The target is a C-type lectin domain-containing protein from Gasterosteus aculeatus aculeatus.

Target sequence: MFRCSCYLLSTRDGSWENGRKDCRDQGADLVIIDSLEEQKFLSNFTTSRSWFGLSDKDIEGTWKWIDGTPLTAAYWYRDANVVEPNNEGGGSIEGEDCADIEPKPNPQYSWNDLSCNFALRWICEKLA

Starting minibinder sequence: MIKVIAVNKVGDKYYKLYVETKEVKEVKKLLSKFFSEKEIKSLAKNKYKLALKNGDKLYEVEL

Co-folded model of the target and the binder:
């Protein structure tokens, strides 16, 4: 049994909540990334840092998908000097952060944490 | 008029090619499963970039 899905990439910037509202207005929601294959595709699909359906808004430091399930496989940015999530540079004092995905070149290490109020593009997913 | 790009993955690389008229017709049919014609016009007006996944087939759609 095959699932059909549609991904939408915005060309406007907004907060994580603005992006989620826009997705839901389209009958979709922010994308949930549930496989390495999907992660690699979305990292290739997006053209700039983009919100997706992951945040720690409910419980600071505890990342959950928008469907309420806990984070398991993760693709946080890392290099020799920086490992995400680090709440640095853009994190909220209250610790409310949302996740964004960068375009390649490093699809397995492409997530950043950022204050949910920053303006980024967003990726919606709609299932048939 | 939409433009449709087939997205093929070989190893870790993606290859993108515009598709012929008959495959564009099939993609329009697939889009109608997700969106009405009115909704597609709204997505085009708001300049969304779309991708469709149907089994192993991946497309990017320019509205």

All structures and binding effects here are computed predictions, with no experimental measurement behind them.

For the binder variant Phe34Tyr + Leu58Met + Glu60Ala, which way does predicted binding move?

Result: Sharply downward, so the starting design remains our baseline, the best so far. The binder's Phe34 lies against target residues 4–6 and 126–128, its Leu58 rests on target Phe41, and its Glu60 grazes target Phe45. The variant cannot be placed reliably, and we cannot say which mutation is responsible.

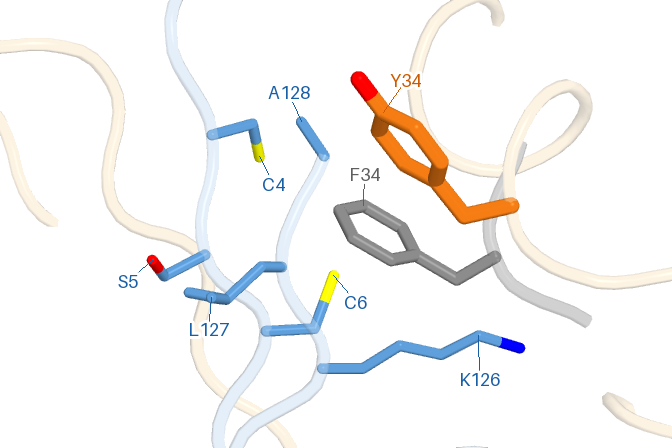
Phe34Tyr near target Cys4, Cys6 and Lys126, with the old side chain gray, the new one orange and target residues blue. The close-ups each come from a single predicted structure, whose polar contacts are dashed; only those that persist from model to model count as bonds in the text.

True or false: Phe34Leu + Lys49Gln would boost predicted affinity.

Result: True, and this becomes the baseline. The smaller Leu34 touches only target Lys126 and Ala128. Gln49 keeps the backbone hydrogen bonding to target Leu9 but loses lysine's other contacts. Meanwhile, the binder's second helix gains hydrogen bonds from Ser42 to target Gln26 and from Asn46 to target Arg12, perhaps a sign of better seating.

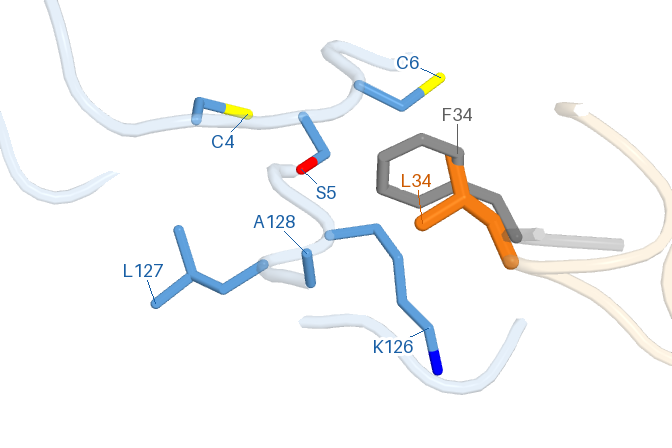
Phe34Leu beside target Cys6, Lys126 and Ala128.

If we make Tyr14Phe + Leu52Phe + Glu60Asn, do we lose affinity?

Result: Yes, predicted affinity falls, and we keep the baseline. Phe14 meets target Phe41 and Asn44 as tyrosine did, Phe52 reaches target Cys4 as well as Cys6, and Asn60 makes no lasting contact. But the binder's Leu50 leaves target Cys6, and its Ala51 stops packing against target Tyr7 and Phe41. This suggests a looser fit along the binder's third strand, which pairs with a target strand.

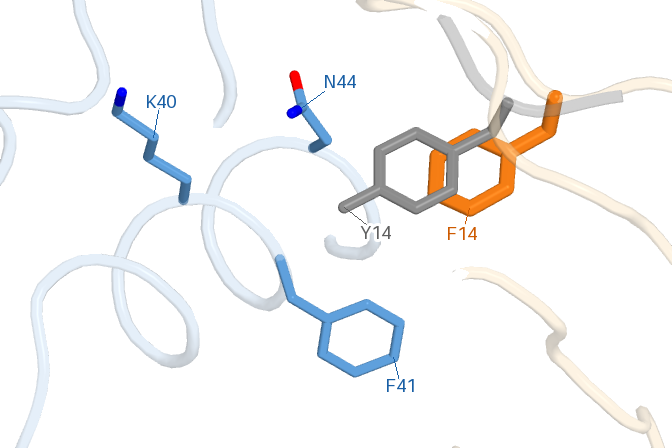
Tyr14Phe beside target Lys40, Phe41 and Asn44.

What is your opinion: does Leu52Ile + Asp56Ile push affinity up or down?

Result: Down, the prediction says, so neither mutation stays. Ile52 still touches target Cys6, and loop position 56 stays clear of the target. Despite new contacts with target Cys4, the binder's Ala51 again loses its packing on target Tyr7 and Phe41. Both this step and the previous one replace Leu52, whose shape may help seat the strand.

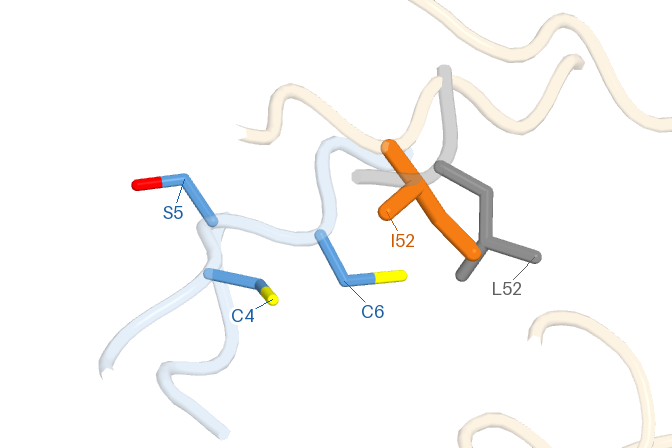
Leu52Ile beside target Cys4, Ser5 and Cys6.

Does Leu34Phe + Lys53Phe + Leu58Lys favour or disfavour binding?

Result: It strongly disfavours predicted binding, with no dependable complex, and the baseline stands. Phe34 was present at the start, so suspicion falls more on the other two mutations. Phe53 adds a ring where the binder's backbone pairs with target Ser5, and Lys58 puts a charge where leucine covered target Phe41.

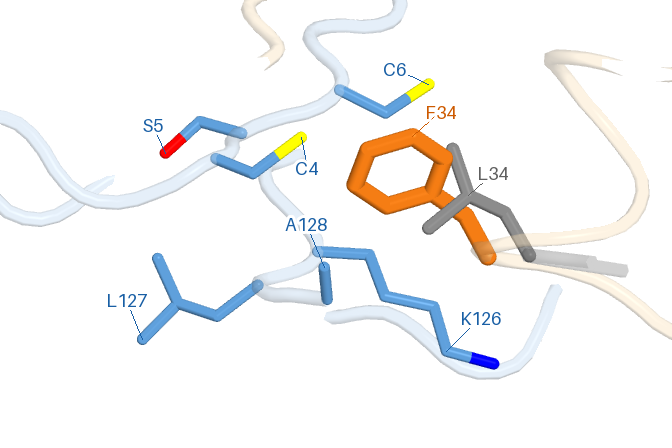
Leu34Phe near target Cys6, Lys126 and Ala128.

Does Tyr48Arg + Leu50Phe + Leu52Asn disrupt association with the target?

Result: Yes, severely in the model, which finds no convincing arrangement, so we discard it. The binder's Tyr48 nestles among target Leu8, Leu9, Ser10 and Trp122, hydrogen-bonding to Asp22 and Trp122. Its Leu50 covers target Cys6 and Leu8, and its Leu52 touches Cys6. Losing the tyrosine ring, enlarging one leucine and making the other polar could each spoil this fit.

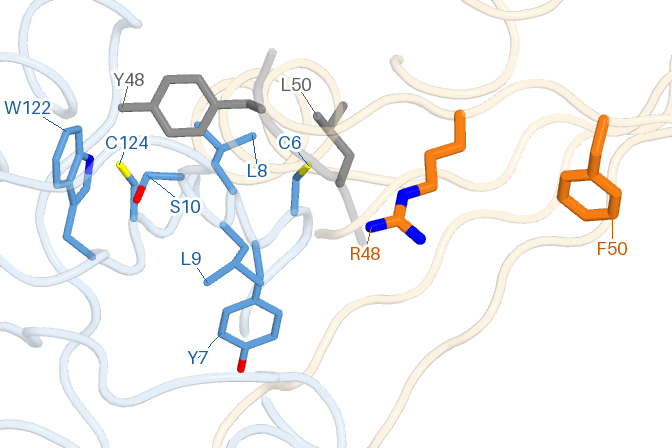
Tyr48Arg and Leu50Phe overlaid on the baseline pose, near target Cys6, Leu8 and Trp122.

In which direction does Tyr14His + Lys47Leu + Leu58Met move binding?

Result: Far downward in the prediction; the pose becomes uncertain and the baseline holds. The binder's Tyr14 and Leu58 both cover target Phe41, which a smaller, more polar histidine and a more flexible methionine may do less well. Its Lys47 bonds to target Thr11 through the backbone, which leucine could also do.

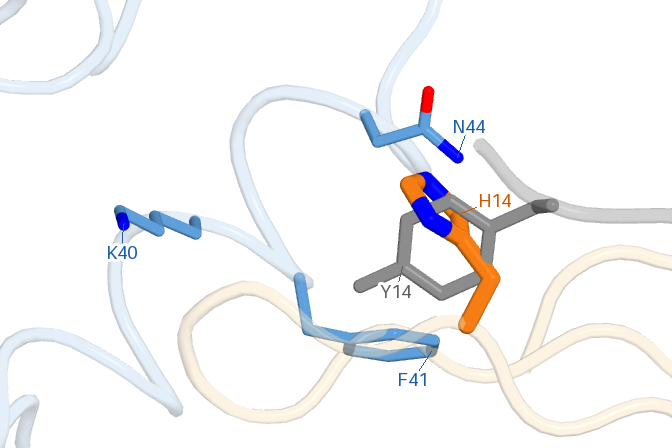
Tyr14His overlaid on the baseline pose, beside target Lys40, Phe41 and Asn44.

True or false: Glu39Lys + Leu43Phe + Gln49Phe would raise affinity.

Result: False; predicted affinity drops steeply, leaving no trustworthy pose and nothing to carry forward. The binder's Glu39 and Leu43 lean on target Gln26, Leu43 also meets target Leu8, and Gln49 pairs with target Leu9. The added rings may crowd this region, though the charge reversal could also matter.

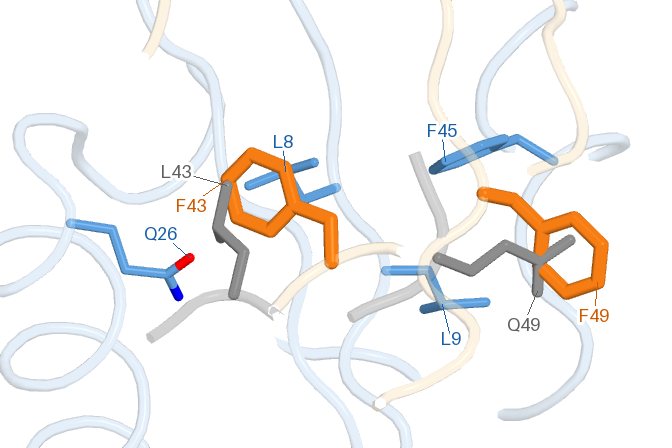
Gln49Phe and Leu43Phe near target Leu8, Leu9, Gln26 and Phe45.

Do we lose affinity with Gln49Arg + Leu50Tyr + Leu58Ile?

Result: Yes, heavily by prediction, and we keep the baseline. The mutations alter the residues facing target Leu9, Cys6, Leu8 and Phe41, and no clear binding mode survives. As in the Leu50Phe step, an aromatic ring may be too bulky for the space over target Cys6 and Leu8, but neither step isolates it.

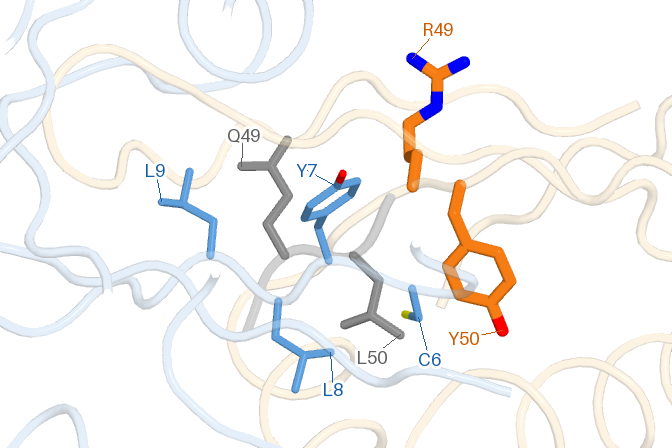
Gln49Arg and Leu50Tyr overlaid on the baseline pose, along target Cys6 to Leu9.

Would you expect Asn46Gln + Leu50Ile + Ala51Met to push affinity up or down?

Result: Up, as computed, giving a new baseline. Gln46 keeps the hydrogen bond to target Arg12, while Ile50 holds target Leu8 and releases Cys6. Met51 meets the same target Tyr7, Phe41 and Phe45 as alanine, but its longer nonpolar chain plausibly fills this aromatic patch better. The binder's Val7 and Tyr14 also gain contact with target Phe45. Credit belongs to the set.

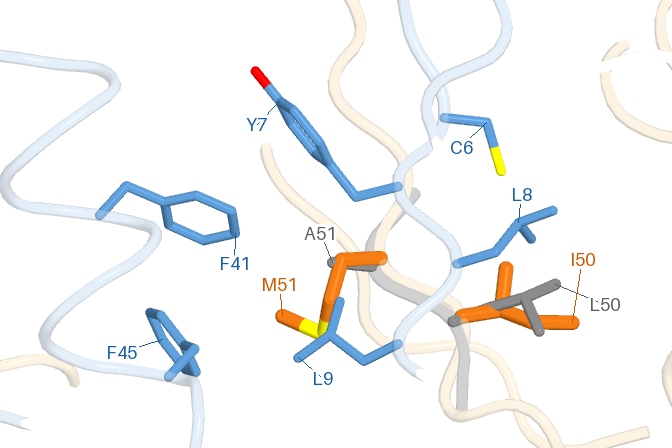
Ala51Met and Leu50Ile near target Tyr7, Leu8, Phe41 and Phe45.

Is binding favoured or disfavoured by Val7Tyr + Tyr48Ile + Gln49Trp?

Result: Greatly disfavoured in the model, which cannot settle on a pose; the baseline is unchanged. Ile48 has no hydroxyl to bond with target Asp22 and Trp122. The binder's new Tyr7 and Trp49 also bring large rings where smaller residues fitted against target Phe45 and Leu9, respectively.

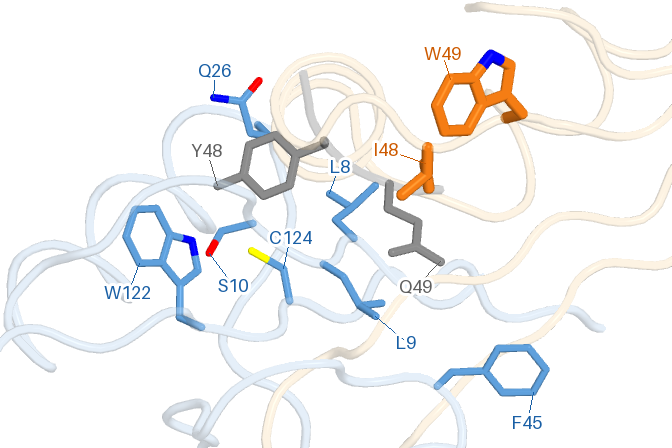
Tyr48Ile and Gln49Trp overlaid on the baseline pose, near target Leu9, Phe45 and Trp122.

Does Ile5Arg + Glu39Gln + Lys53Val disrupt the association?

Result: No, predicted association improves, and we adopt all three. Gln39 hydrogen-bonds to the backbone of target Asp25 and Gln26; its amide can donate hydrogen bonds, which charged glutamate cannot. Val53, well suited to a strand, keeps the backbone pairing with target Ser5 and adds packing on Phe2 and Ser5. Position 5 has no stable target contact before or after, so its role is unclear.

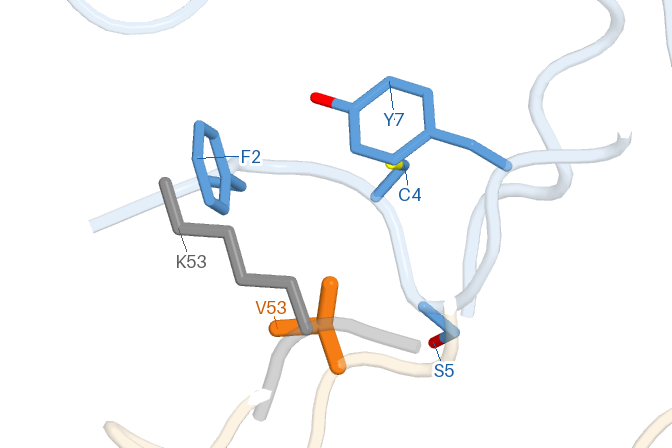
Lys53Val beside target Phe2, Cys4, Ser5 and Tyr7.

For Leu17Lys + Tyr48Trp, what is the direction of any change in binding?

Result: Essentially no change is predicted, so the baseline stays. Position 17 remains off the interface. Trp48 spreads its packing to target Asp22, Gln26 and Cys124 but lacks tyrosine's hydrogen bonds, and the binder's Gln39 and Gln46 lose bonds to target Asp25 and Asp22, respectively. Extra packing seems to offset lost polar contacts.

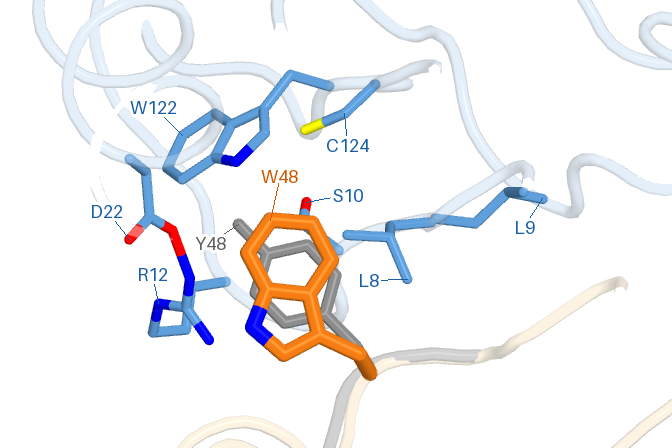
Tyr48Trp among target Leu8, Asp22, Trp122 and Cys124.

True or false: Glu23Asp + Ser42Asn + Tyr48Trp would strengthen binding.

Result: False; predicted binding weakens drastically, without a credible pose, and we drop the variant. Since Trp48 was just tolerated, its companions or the combination are likelier causes. Asn42 may disturb the hydrogen bond serine makes to target Gln26, while position 23 has no regular target contact to lose.

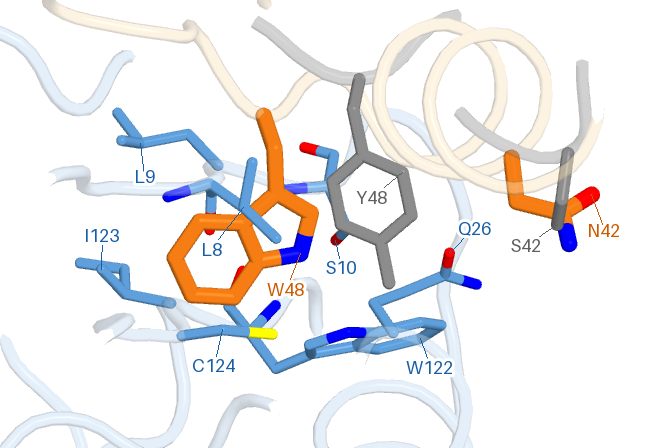
Tyr48Trp and Ser42Asn overlaid on the baseline pose, near target Leu8, Gln26 and Trp122.

If we make Lys33Glu + Tyr48Trp + Met51Ala, does affinity fall?

Result: Yes, a long way in the prediction; placement is doubtful and the baseline remains. Ala51 offers target Tyr7, Phe41 and Phe45 less surface than methionine, yet earlier baselines managed with it. The binder's Lys33 does not normally touch the target, so the contacts do not explain the size of this loss.

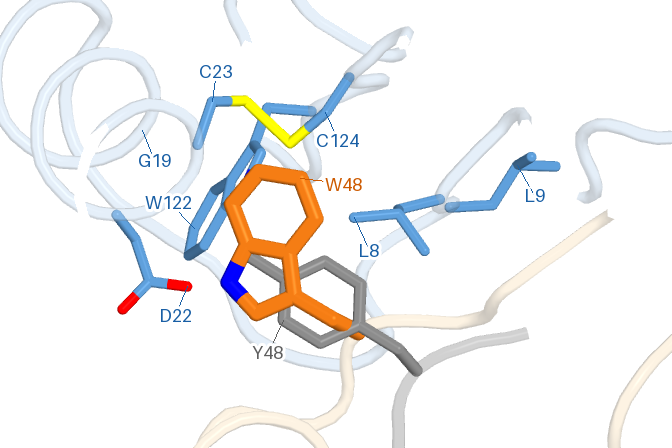
Tyr48Trp overlaid on the baseline pose, near target Leu8, Asp22 and Trp122.

In your view, does Leu34Ala + Tyr48Phe + Leu58Met send affinity up or down?

Result: Far down, as modelled, with no reliable complex, so we retain the baseline. Ala34 shortens the side chain lying on target Ser5 and Lys126, and Phe48 removes the hydroxyl that bonds to target Asp22 and Trp122. Met58, replacing the leucine on target Phe41, again appears in a poor variant, though never alone.

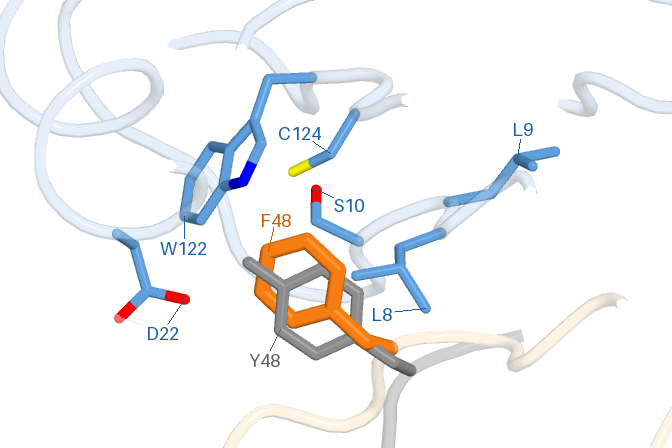
Tyr48Phe overlaid on the baseline pose, near target Leu8, Asp22 and Trp122.

Does Tyr14Phe + Tyr48Arg + Met51Asp favour binding or disfavour it?

Result: It markedly disfavours predicted binding, no firm pose emerges, and the baseline stands. Asp51 would put a charge against target Tyr7, Phe41 and Phe45, probably a costly burial. Arg48 again gives up the ring beside target Trp122, while Phe14 keeps a ring for target Phe41 and seems the mildest mutation.

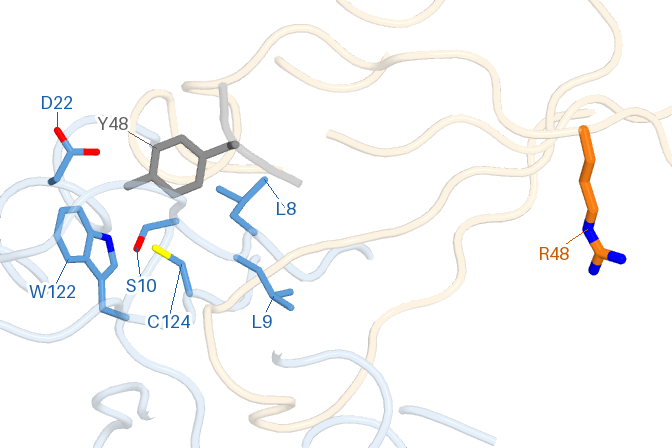
Tyr48Arg overlaid on the baseline pose, near target Leu8, Asp22 and Trp122.

The best design overall carries Ile5Arg + Phe34Leu + Glu39Gln + Asn46Gln + Lys49Gln + Leu50Ile + Ala51Met + Lys53Val. It is predicted to bind far better than the start, with a confidently modelled interface.

Final sequence: MIKVRAVNKVGDKYYKLYVETKEVKEVKKLLSKLFSEKQIKSLAKQKYQIMLVNGDKLYEVEL

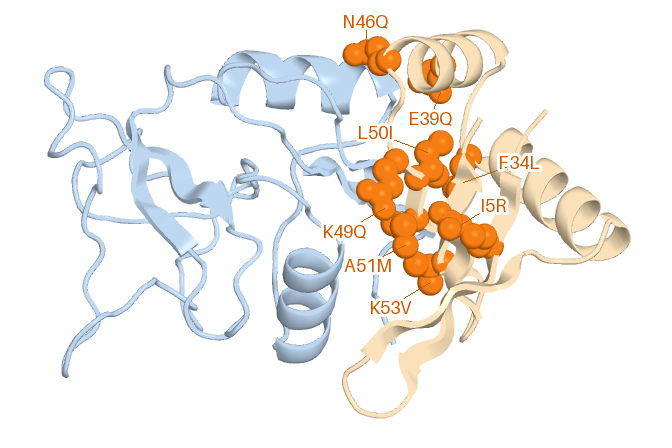
The final complex, with the target pale blue, the binder pale orange and side chains that differ from the start as orange spheres.

So what does this target want? The predictions favour a binder strand whose residues 49, 51 and 53 pair through the backbone with target Leu9, Tyr7 and Ser5. Along it they favour Gln49 and the aliphatic Ile50, Met51, Leu52 and Val53. The binder's Val7, Tyr14, Lys16, Met51 and Leu58 cover the target's Phe41–Phe45 patch, while its Leu34 and Phe35 lie against target Lys126.

Binder position 48 appears to need a large aromatic residue beside target Leu8 and Trp122: tyrosine adds hydrogen bonds, and tryptophan matches it in only one setting. On the binder's second helix, the neutral polar Gln39, Ser42 and Gln46 suit target Arg12, Asp22, Asp25 and Gln26, with Leu43 packing on target Leu8.

The predictions discourage aromatic rings at binder positions 49, 50, 52 and 53, charge at 51, nonaromatic residues at 48, and replacing Leu52 or Leu58. Because every step combines mutations, each of these preferences is an inference.